# Binding an acidic strand edge on a bacterial DUF600 protein

This site on a bacterial DUF600 family protein poses a mixed chemical problem. An exposed β-strand offers backbone hydrogen bonds, but the surface around it interleaves carboxylates with aromatic and aliphatic side chains. A binder has to cover the greasy patches without stranding those charges away from water.

Target sequence: MTPEIQQLQQTIAQGVYDALPDDGWIQAQYSLLTITLFAEEIGHYLPENRKPVYFTIEDEASDAFHELRTKMAALHENGHAWYTATFTLTPDGNFKFDFIYDELPAFEIIPSPDKWADEFRTYPRPELQDLVPQQPKL

Starting minibinder, 63 residues: HINEYIVVISPTGNPDEFEVEVRDDDGNVEKARMDEDDLKRLIREVREIAKKENIPLRIIKVD

Computed backbone of the complex, before any changes:
């Protein structure tokens, strides 16, 4: 793990922690679904009664999350970038990241075709191009 | 669609200005152009609404 990636992960963790109440929660999750020019962010924490409470993070932590993708792709054996990252934090300060590289991000709003074209120009994945979603029907 | 608020933030070509779209839980869409300070204020307002209604808030950033 490089120092730069470790610093980015700490910046993200601090940003999530700062967005949470001081106590009364048992787990927080923050997800970034992204291609190069289009991103969706959503976060929630679980209070003791288990109903999720939704939150957002400040731009500094969000920018660190996006930079994490670029740095990890530069270190990837094949130069691949992940499409979905989920950050999980518990009150004891332990955290983890889960990354999805081989499934296109399940965006709530489907980006325009030019955003997908730009993504595959930047991070070629010919095996995934036929899987680009059409606008899903509700 | 699922019951949530969505804020879409797009560039305008002017670096001091953002095009901002707010989609409510019924699918109604409001668009406005605003500077960074107004955008920060809007995000805080939508966050408080979503929290009080216990409705997911999704932020979409377009480059």

The structures here are computed, so every effect on binding is a prediction rather than a measurement. In the starting model, the binder's fourth strand pairs with the target's edge, backbone to backbone at target Ala39 and Glu41, while its helix lies near target Thr56 and Asp59.

## The C-terminus and the pairing strand

With phenylalanine in place of binder Asp63, the first design ranks far better than the start and becomes the best so far. The ring keeps the backbone hydrogen bond and packing with target Leu37 and adds packing on target His66, though a backbone bond to target Lys115 drops out. Covering this patch while shedding a negative charge probably suits an acidic target. Binder Arg47 also gains a salt bridge to target Glu58.

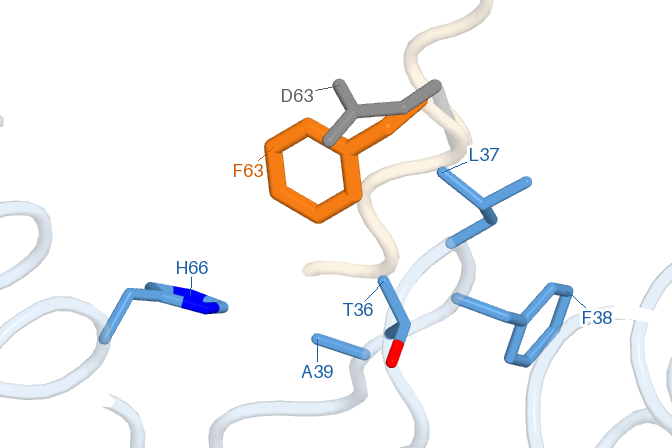
Phenylalanine (orange) in place of binder Asp63 (gray), with target residues including Leu37 and His66 in blue. Only one of the repeated predictions is pictured each time, with dashes for its possible hydrogen bonds; only those that persist from model to model count as bonds in the text.

Adding tyrosine in place of binder Val8, leucine in place of Asn54 and tryptophan in place of Phe63 leaves predicted affinity about the same. Tyr8 reaches target Phe38, Leu54 meets target Lys51, and the indole spreads onto target Phe38 and Ala39. The extra contact brings no net benefit, so Phe63 stays.

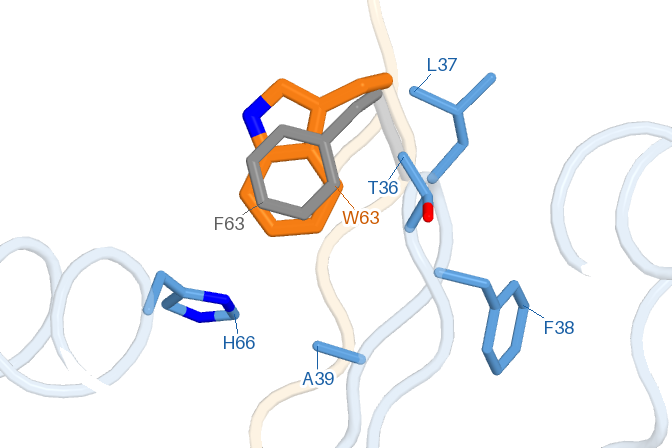
Tryptophan in place of binder Phe63, beside target Leu37, Phe38, Ala39 and His66.

Lysine in place of binder Pro56, with valine in place of Ile60, scores above the best design so far, and both are carried forward. Lys56 retains proline's contact with target Tyr54 and extends to target Ile42. Val60 still rests on target Phe38 and Glu40 but gives up Ile109. Removing proline from a strand may help, although the two mutations are not separated.

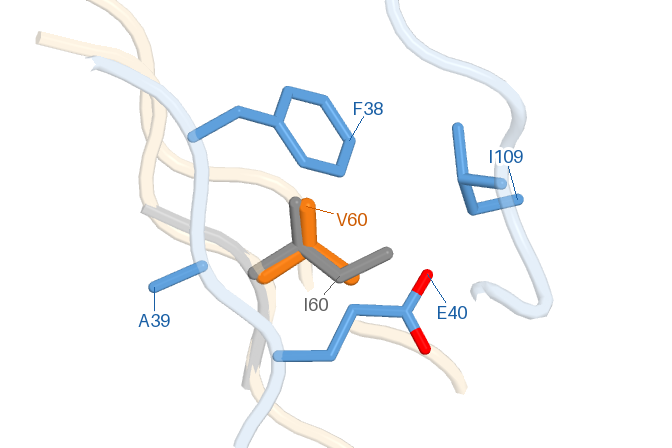
Valine in place of binder Ile60, near target Phe38, Glu40 and Ile109.

## The scaffold behind the strand

Valine in place of binder Ala32 and phenylalanine in place of Leu42 make no appreciable difference to the ranking and are not kept. Neither position has a lasting contact with the target, before or after.

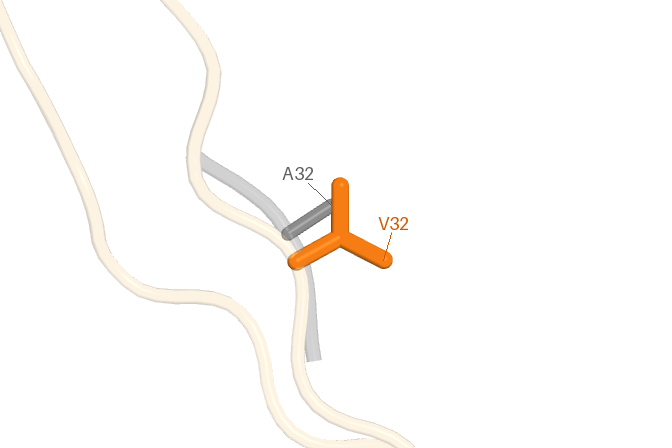
Valine in place of binder Ala32, with no target residue near enough to draw.

## Charges along the strand and helix

A design with leucine in place of binder Glu36, leucine in place of Lys56 and asparagine in place of Arg58 ranks worse. Leu36 removes a like charge near target Asp59, and Leu56 still covers target Ile42 and Tyr54. Asn58 trades a salt bridge with target Glu40 for hydrogen bonds to target Glu40 and Glu108. Losing both positive charges near these acids may be the cost, but no single mutation can be blamed.

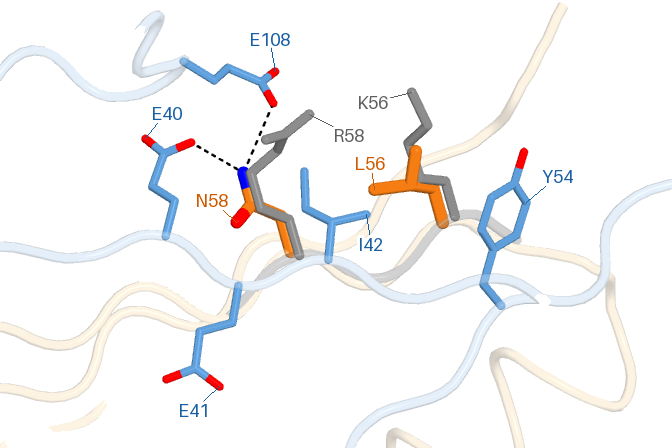
Asparagine in place of binder Arg58 and leucine in place of Lys56, with target Glu40, Ile42, Tyr54 and Glu108.

Predicted affinity holds steady with valine in place of binder Ile59 and arginine in place of Lys61, and neither is adopted. Val59 preserves the backbone bond to target Glu41 and the contact with Thr56. Arg61 loses a hydrogen bond to target Ser62 but still bridges to target Glu41 and Asp59, suggesting that either cation serves.

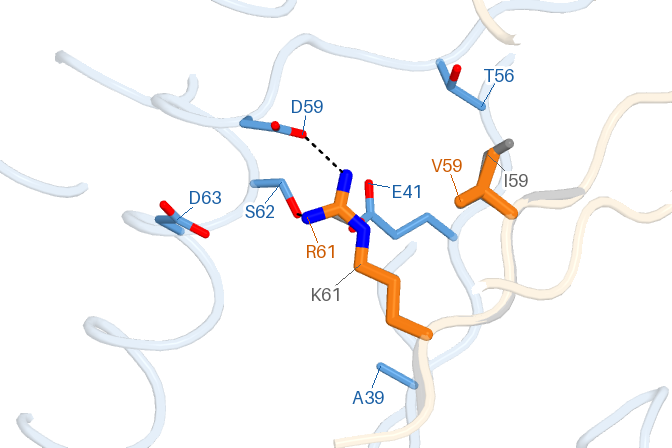
Arginine in place of binder Lys61 and valine in place of Ile59, with target Glu41, Thr56, Asp59 and Ser62.

Leucine in place of binder Ile6, methionine in place of Val60 and isoleucine in place of Lys61 together score far below the best design so far. Leu6 keeps contact with target Ile109, which Met60 now reaches too. Ile61 maintains the backbone pairing but forfeits lysine's bonds to target Glu41, Asp59 and Ser62. Leaving that acidic cluster without its cation is the likeliest cause.

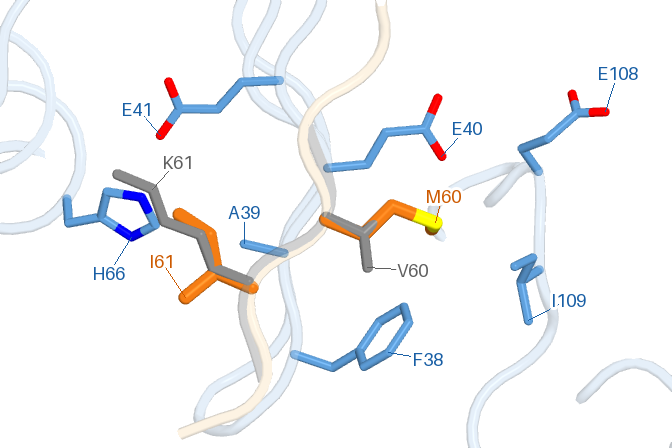
Isoleucine in place of binder Lys61 and methionine in place of Val60, with target Phe38, Ala39, Glu41 and Ile109.

With leucine in place of binder Asp26, arginine in place of Glu36 and valine in place of Ile59, the design ranks about level and is set aside. Position 26 stays clear of the target, while Arg36 turns a repulsion from target Asp59 into a salt bridge. Losses may offset this: Val59 leaves target Thr56, and binder Arg47 gives up its bonds to target Thr56, Ile57 and Glu58.

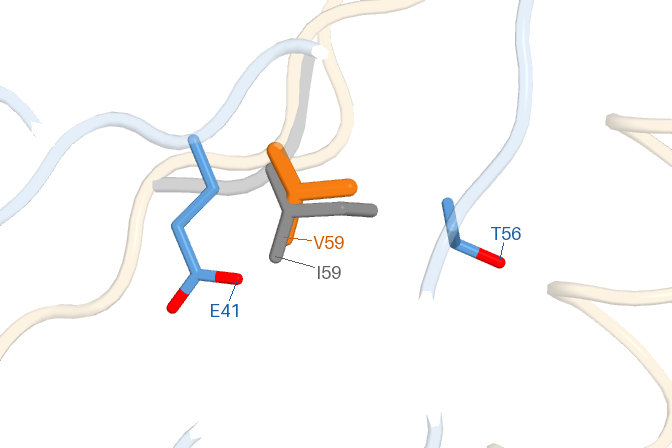
Valine in place of binder Ile59, beside target Glu41 and Thr56.

Histidine in place of binder Arg47, arginine in place of Lys56 and isoleucine in place of Val60 score much like the best design so far, which stands. His47 exchanges arginine's polar bonds for packing on target Phe55, Arg56 covers the same surface as lysine, and Ile60 regains target Ile109. The Arg47 network appears dispensable, at least in this combination.

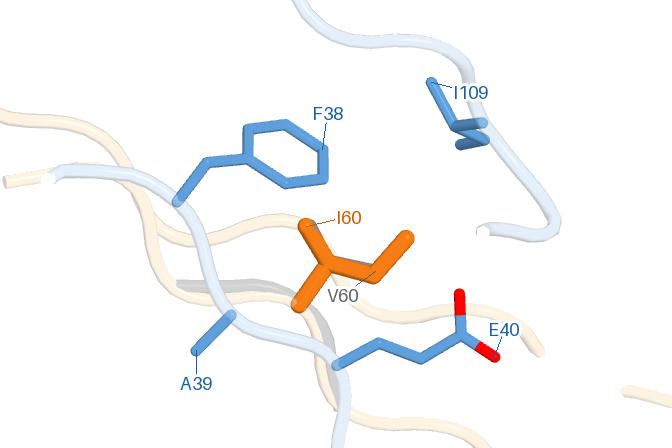
Isoleucine in place of binder Val60, near target Phe38, Glu40 and Ile109.

Glutamate in place of binder Asp37 leaves the ranking essentially unchanged and is not retained. The charge is the same, and neither side chain consistently touches the target from this helix position.

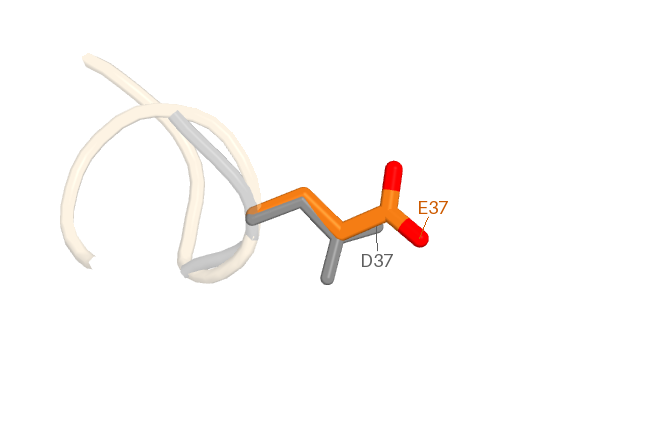
Glutamate in place of binder Asp37, with no target residue within drawing range.

## The first strand and neighboring contacts

With phenylalanine in place of binder Ile6, methionine in place of Lys51 and alanine in place of Lys61, predicted affinity decreases sharply. Phe6 adds contact with target Glu108, and Met51 settles against target Val53. Ala61 keeps only its backbone bond to target Ala39. Again a large drop accompanies the loss of the salt bridges at 61, which strengthens the case for that charge.

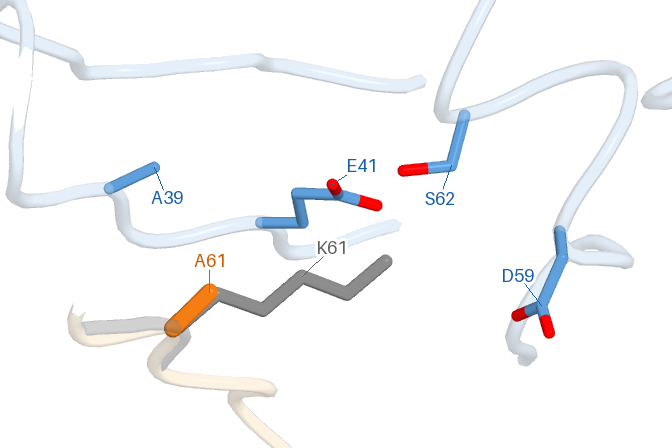
Alanine in place of binder Lys61, with target Ala39, Glu41, Asp59 and Ser62.

Glutamate in place of binder Ile6, paired with histidine in place of Arg47, is far inferior by the score. Glu6 still lies on target Ile109, but puts a carboxylate on a hydrophobic side chain next to target Glu108. His47 bonds to target Thr56 without bridging to Glu58, and binder Lys61 loses target Asp59. Since His47 is tolerated in the earlier combination, Glu6 is the stronger suspect.

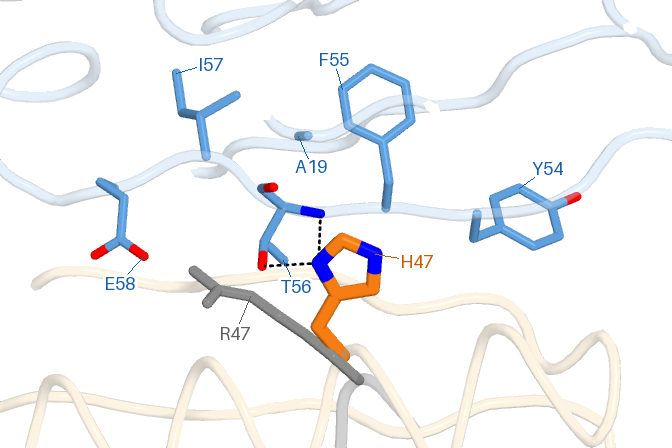
Histidine in place of binder Arg47, near target Phe55, Thr56, Ile57 and Glu58.

## Around target Phe38 and Thr56

Leucine in place of binder Val62, on its own, ranks worse. Both side chains lie against target Phe38, but with leucine the neighboring binder Phe63 loses its backbone bond to target Leu37. The compact, β-branched valine probably holds the end of the strand in better alignment.

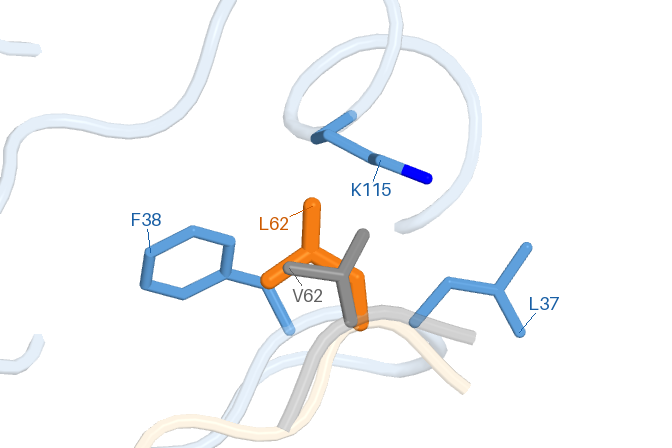
Leucine in place of binder Val62, with target Leu37, Phe38 and Lys115.

Tested alone, valine in place of binder Ile59 scores on a par with the best design so far. The backbone bond to target Glu41 and the packing on Thr56 both survive, so isoleucine's extra carbon seems to matter little. Ile59 stays.

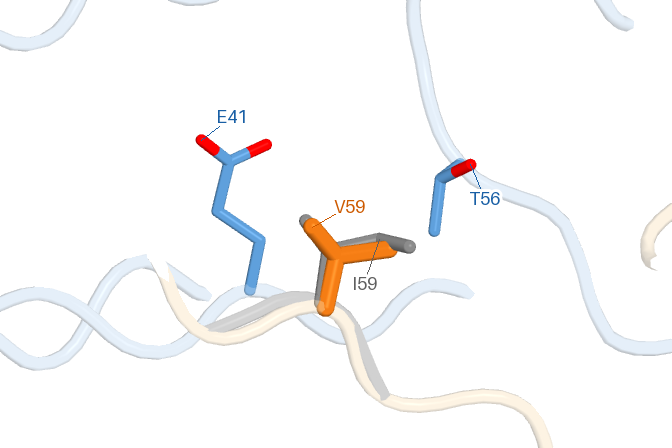
Valine in place of binder Ile59, with target Glu41 and Thr56 alongside.

Isoleucine in place of binder Arg47 and threonine in place of Asn54 give a design that ranks far worse. The binder docks differently: position 47 leaves the target's Thr56 loop and only grazes target Ile109 and Ile110, while Thr54 brushes target Leu37. These contacts describe the rearrangement without explaining which mutation causes it.

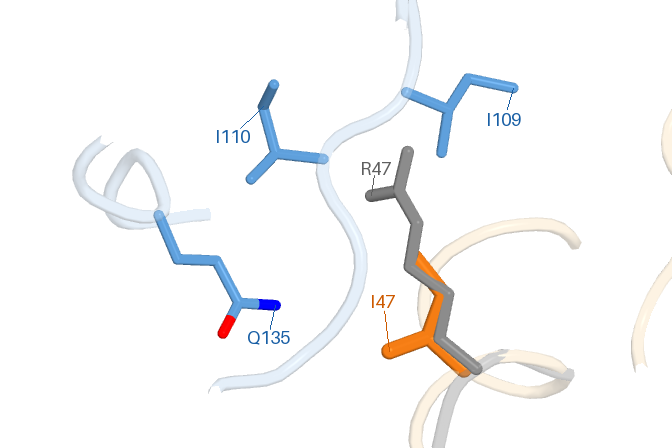
Isoleucine in place of binder Arg47, with the old binder laid onto the new pose near target Ile109, Ile110 and Gln135.

Threonine in place of binder Leu57, isoleucine in place of Lys61 and phenylalanine in place of Val62 decrease predicted affinity greatly. Thr57 stays against target Thr56, and Phe62 touches target Lys115 as well as Phe38. Ile61 again cannot bond to the side chains of target Glu41, Asp59 or Ser62. That loss plausibly dominates, though bulk at 62 may contribute.

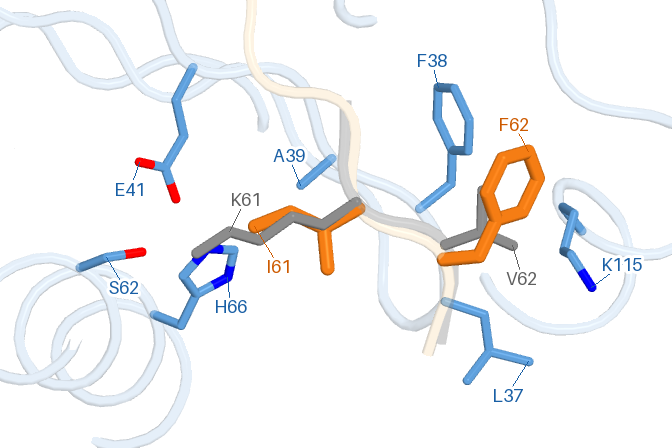
Isoleucine in place of binder Lys61 and phenylalanine in place of Val62, with target Phe38, Glu41, Ser62 and Lys115.

## Around target Glu40 and Ile42

Arginine in place of binder Val60, with asparagine in place of Phe63, scores far below the best design so far. Arg60 forms salt bridges to target Glu40 and Glu108, but Asn63 no longer covers target His66. Binder Ile6 also loses target Ile109, and binder Lys61 loses target Asp59. The missing ring is a likely cause, given the comparison with aspartate, although Arg60 may also disturb its neighbors.

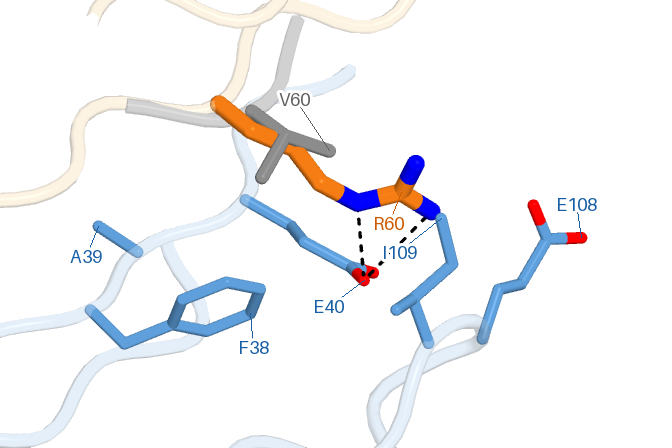
Arginine in place of binder Val60, among target Phe38, Glu40, Glu108 and Ile109.

Alanine in place of binder Lys40 and valine in place of Arg58 rank about the same and are not carried forward. Binder position 40 makes no stable contact either way. Val58 touches target Glu40 without a salt bridge, while binder Lys56 picks up one with target Glu108, which may compensate.

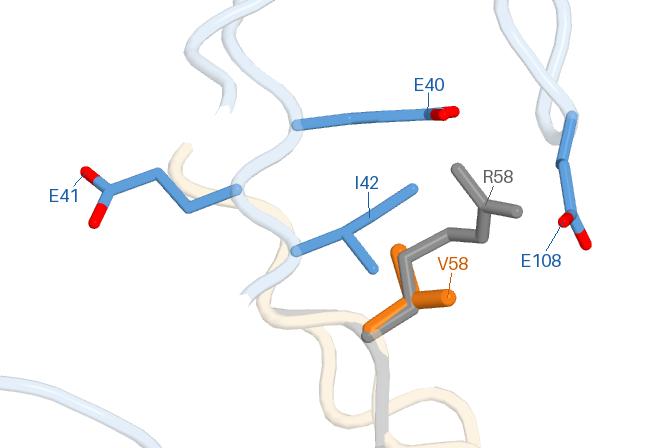
Valine in place of binder Arg58, near target Glu40, Ile42 and Glu108.

With asparagine in place of binder Glu36, alanine in place of Arg47 and isoleucine in place of Lys56, the design is superior by the score, and all three are kept. Asn36 removes the like charge near target Asp59, and Ala47 withdraws from the target. Ile56 offers target Ile42 and Tyr54 a fully hydrophobic, strand-favoring partner, and binder Arg58 gains a salt bridge to target Glu108. Less repulsion and better-matched packing could explain the gain, but the credit belongs to the set.

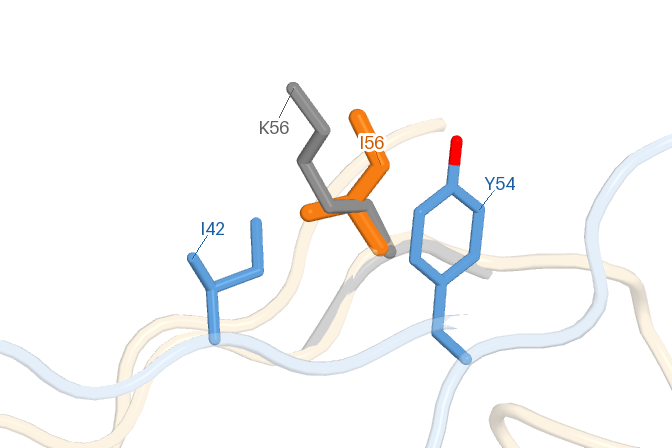
Isoleucine in place of binder Lys56, against target Ile42 and Tyr54.

## The interface as a whole

That design is the best overall, ranking far better than the start with a confidently predicted interface. It differs from the start at Asn36, Ala47, Ile56, Val60 and Phe63.

Final sequence: HINEYIVVISPTGNPDEFEVEVRDDDGNVEKARMDNDDLKRLIREVAEIAKKENIILRIVKVF

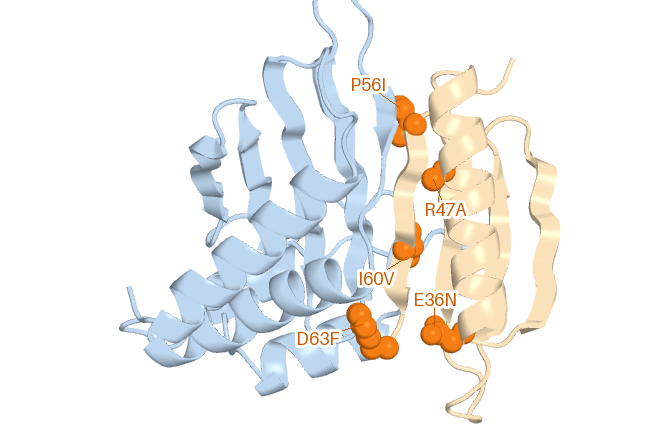
The final complex, with the target pale blue, the binder pale orange and side chains that differ from the start as orange spheres.

The predictions favor a binder whose residues 59, 61 and 63 pair backbones with target Glu41, Ala39 and Leu37. The clearest side-chain preferences are an aromatic ring at 63, over target Leu37 and His66, and lysine or arginine at 61, facing target Glu41. Valine suits 62, and valine or isoleucine suits 59 and 60. Evidence from combined mutations also favors a hydrophobic residue at 6, a side chain at 56 that spans target Ile42 and Tyr54, and a cation at 56 or 58.

The models argue against an uncharged residue at 61, a small polar one at 63, extra bulk at 62 and probably an acid at 6. Helix position 47 can do without arginine, although the design with Ile47 and Thr54 shifts the pose. Added packing elsewhere never rescues predicted affinity in designs that lose the charge at 61 or the ring at 63.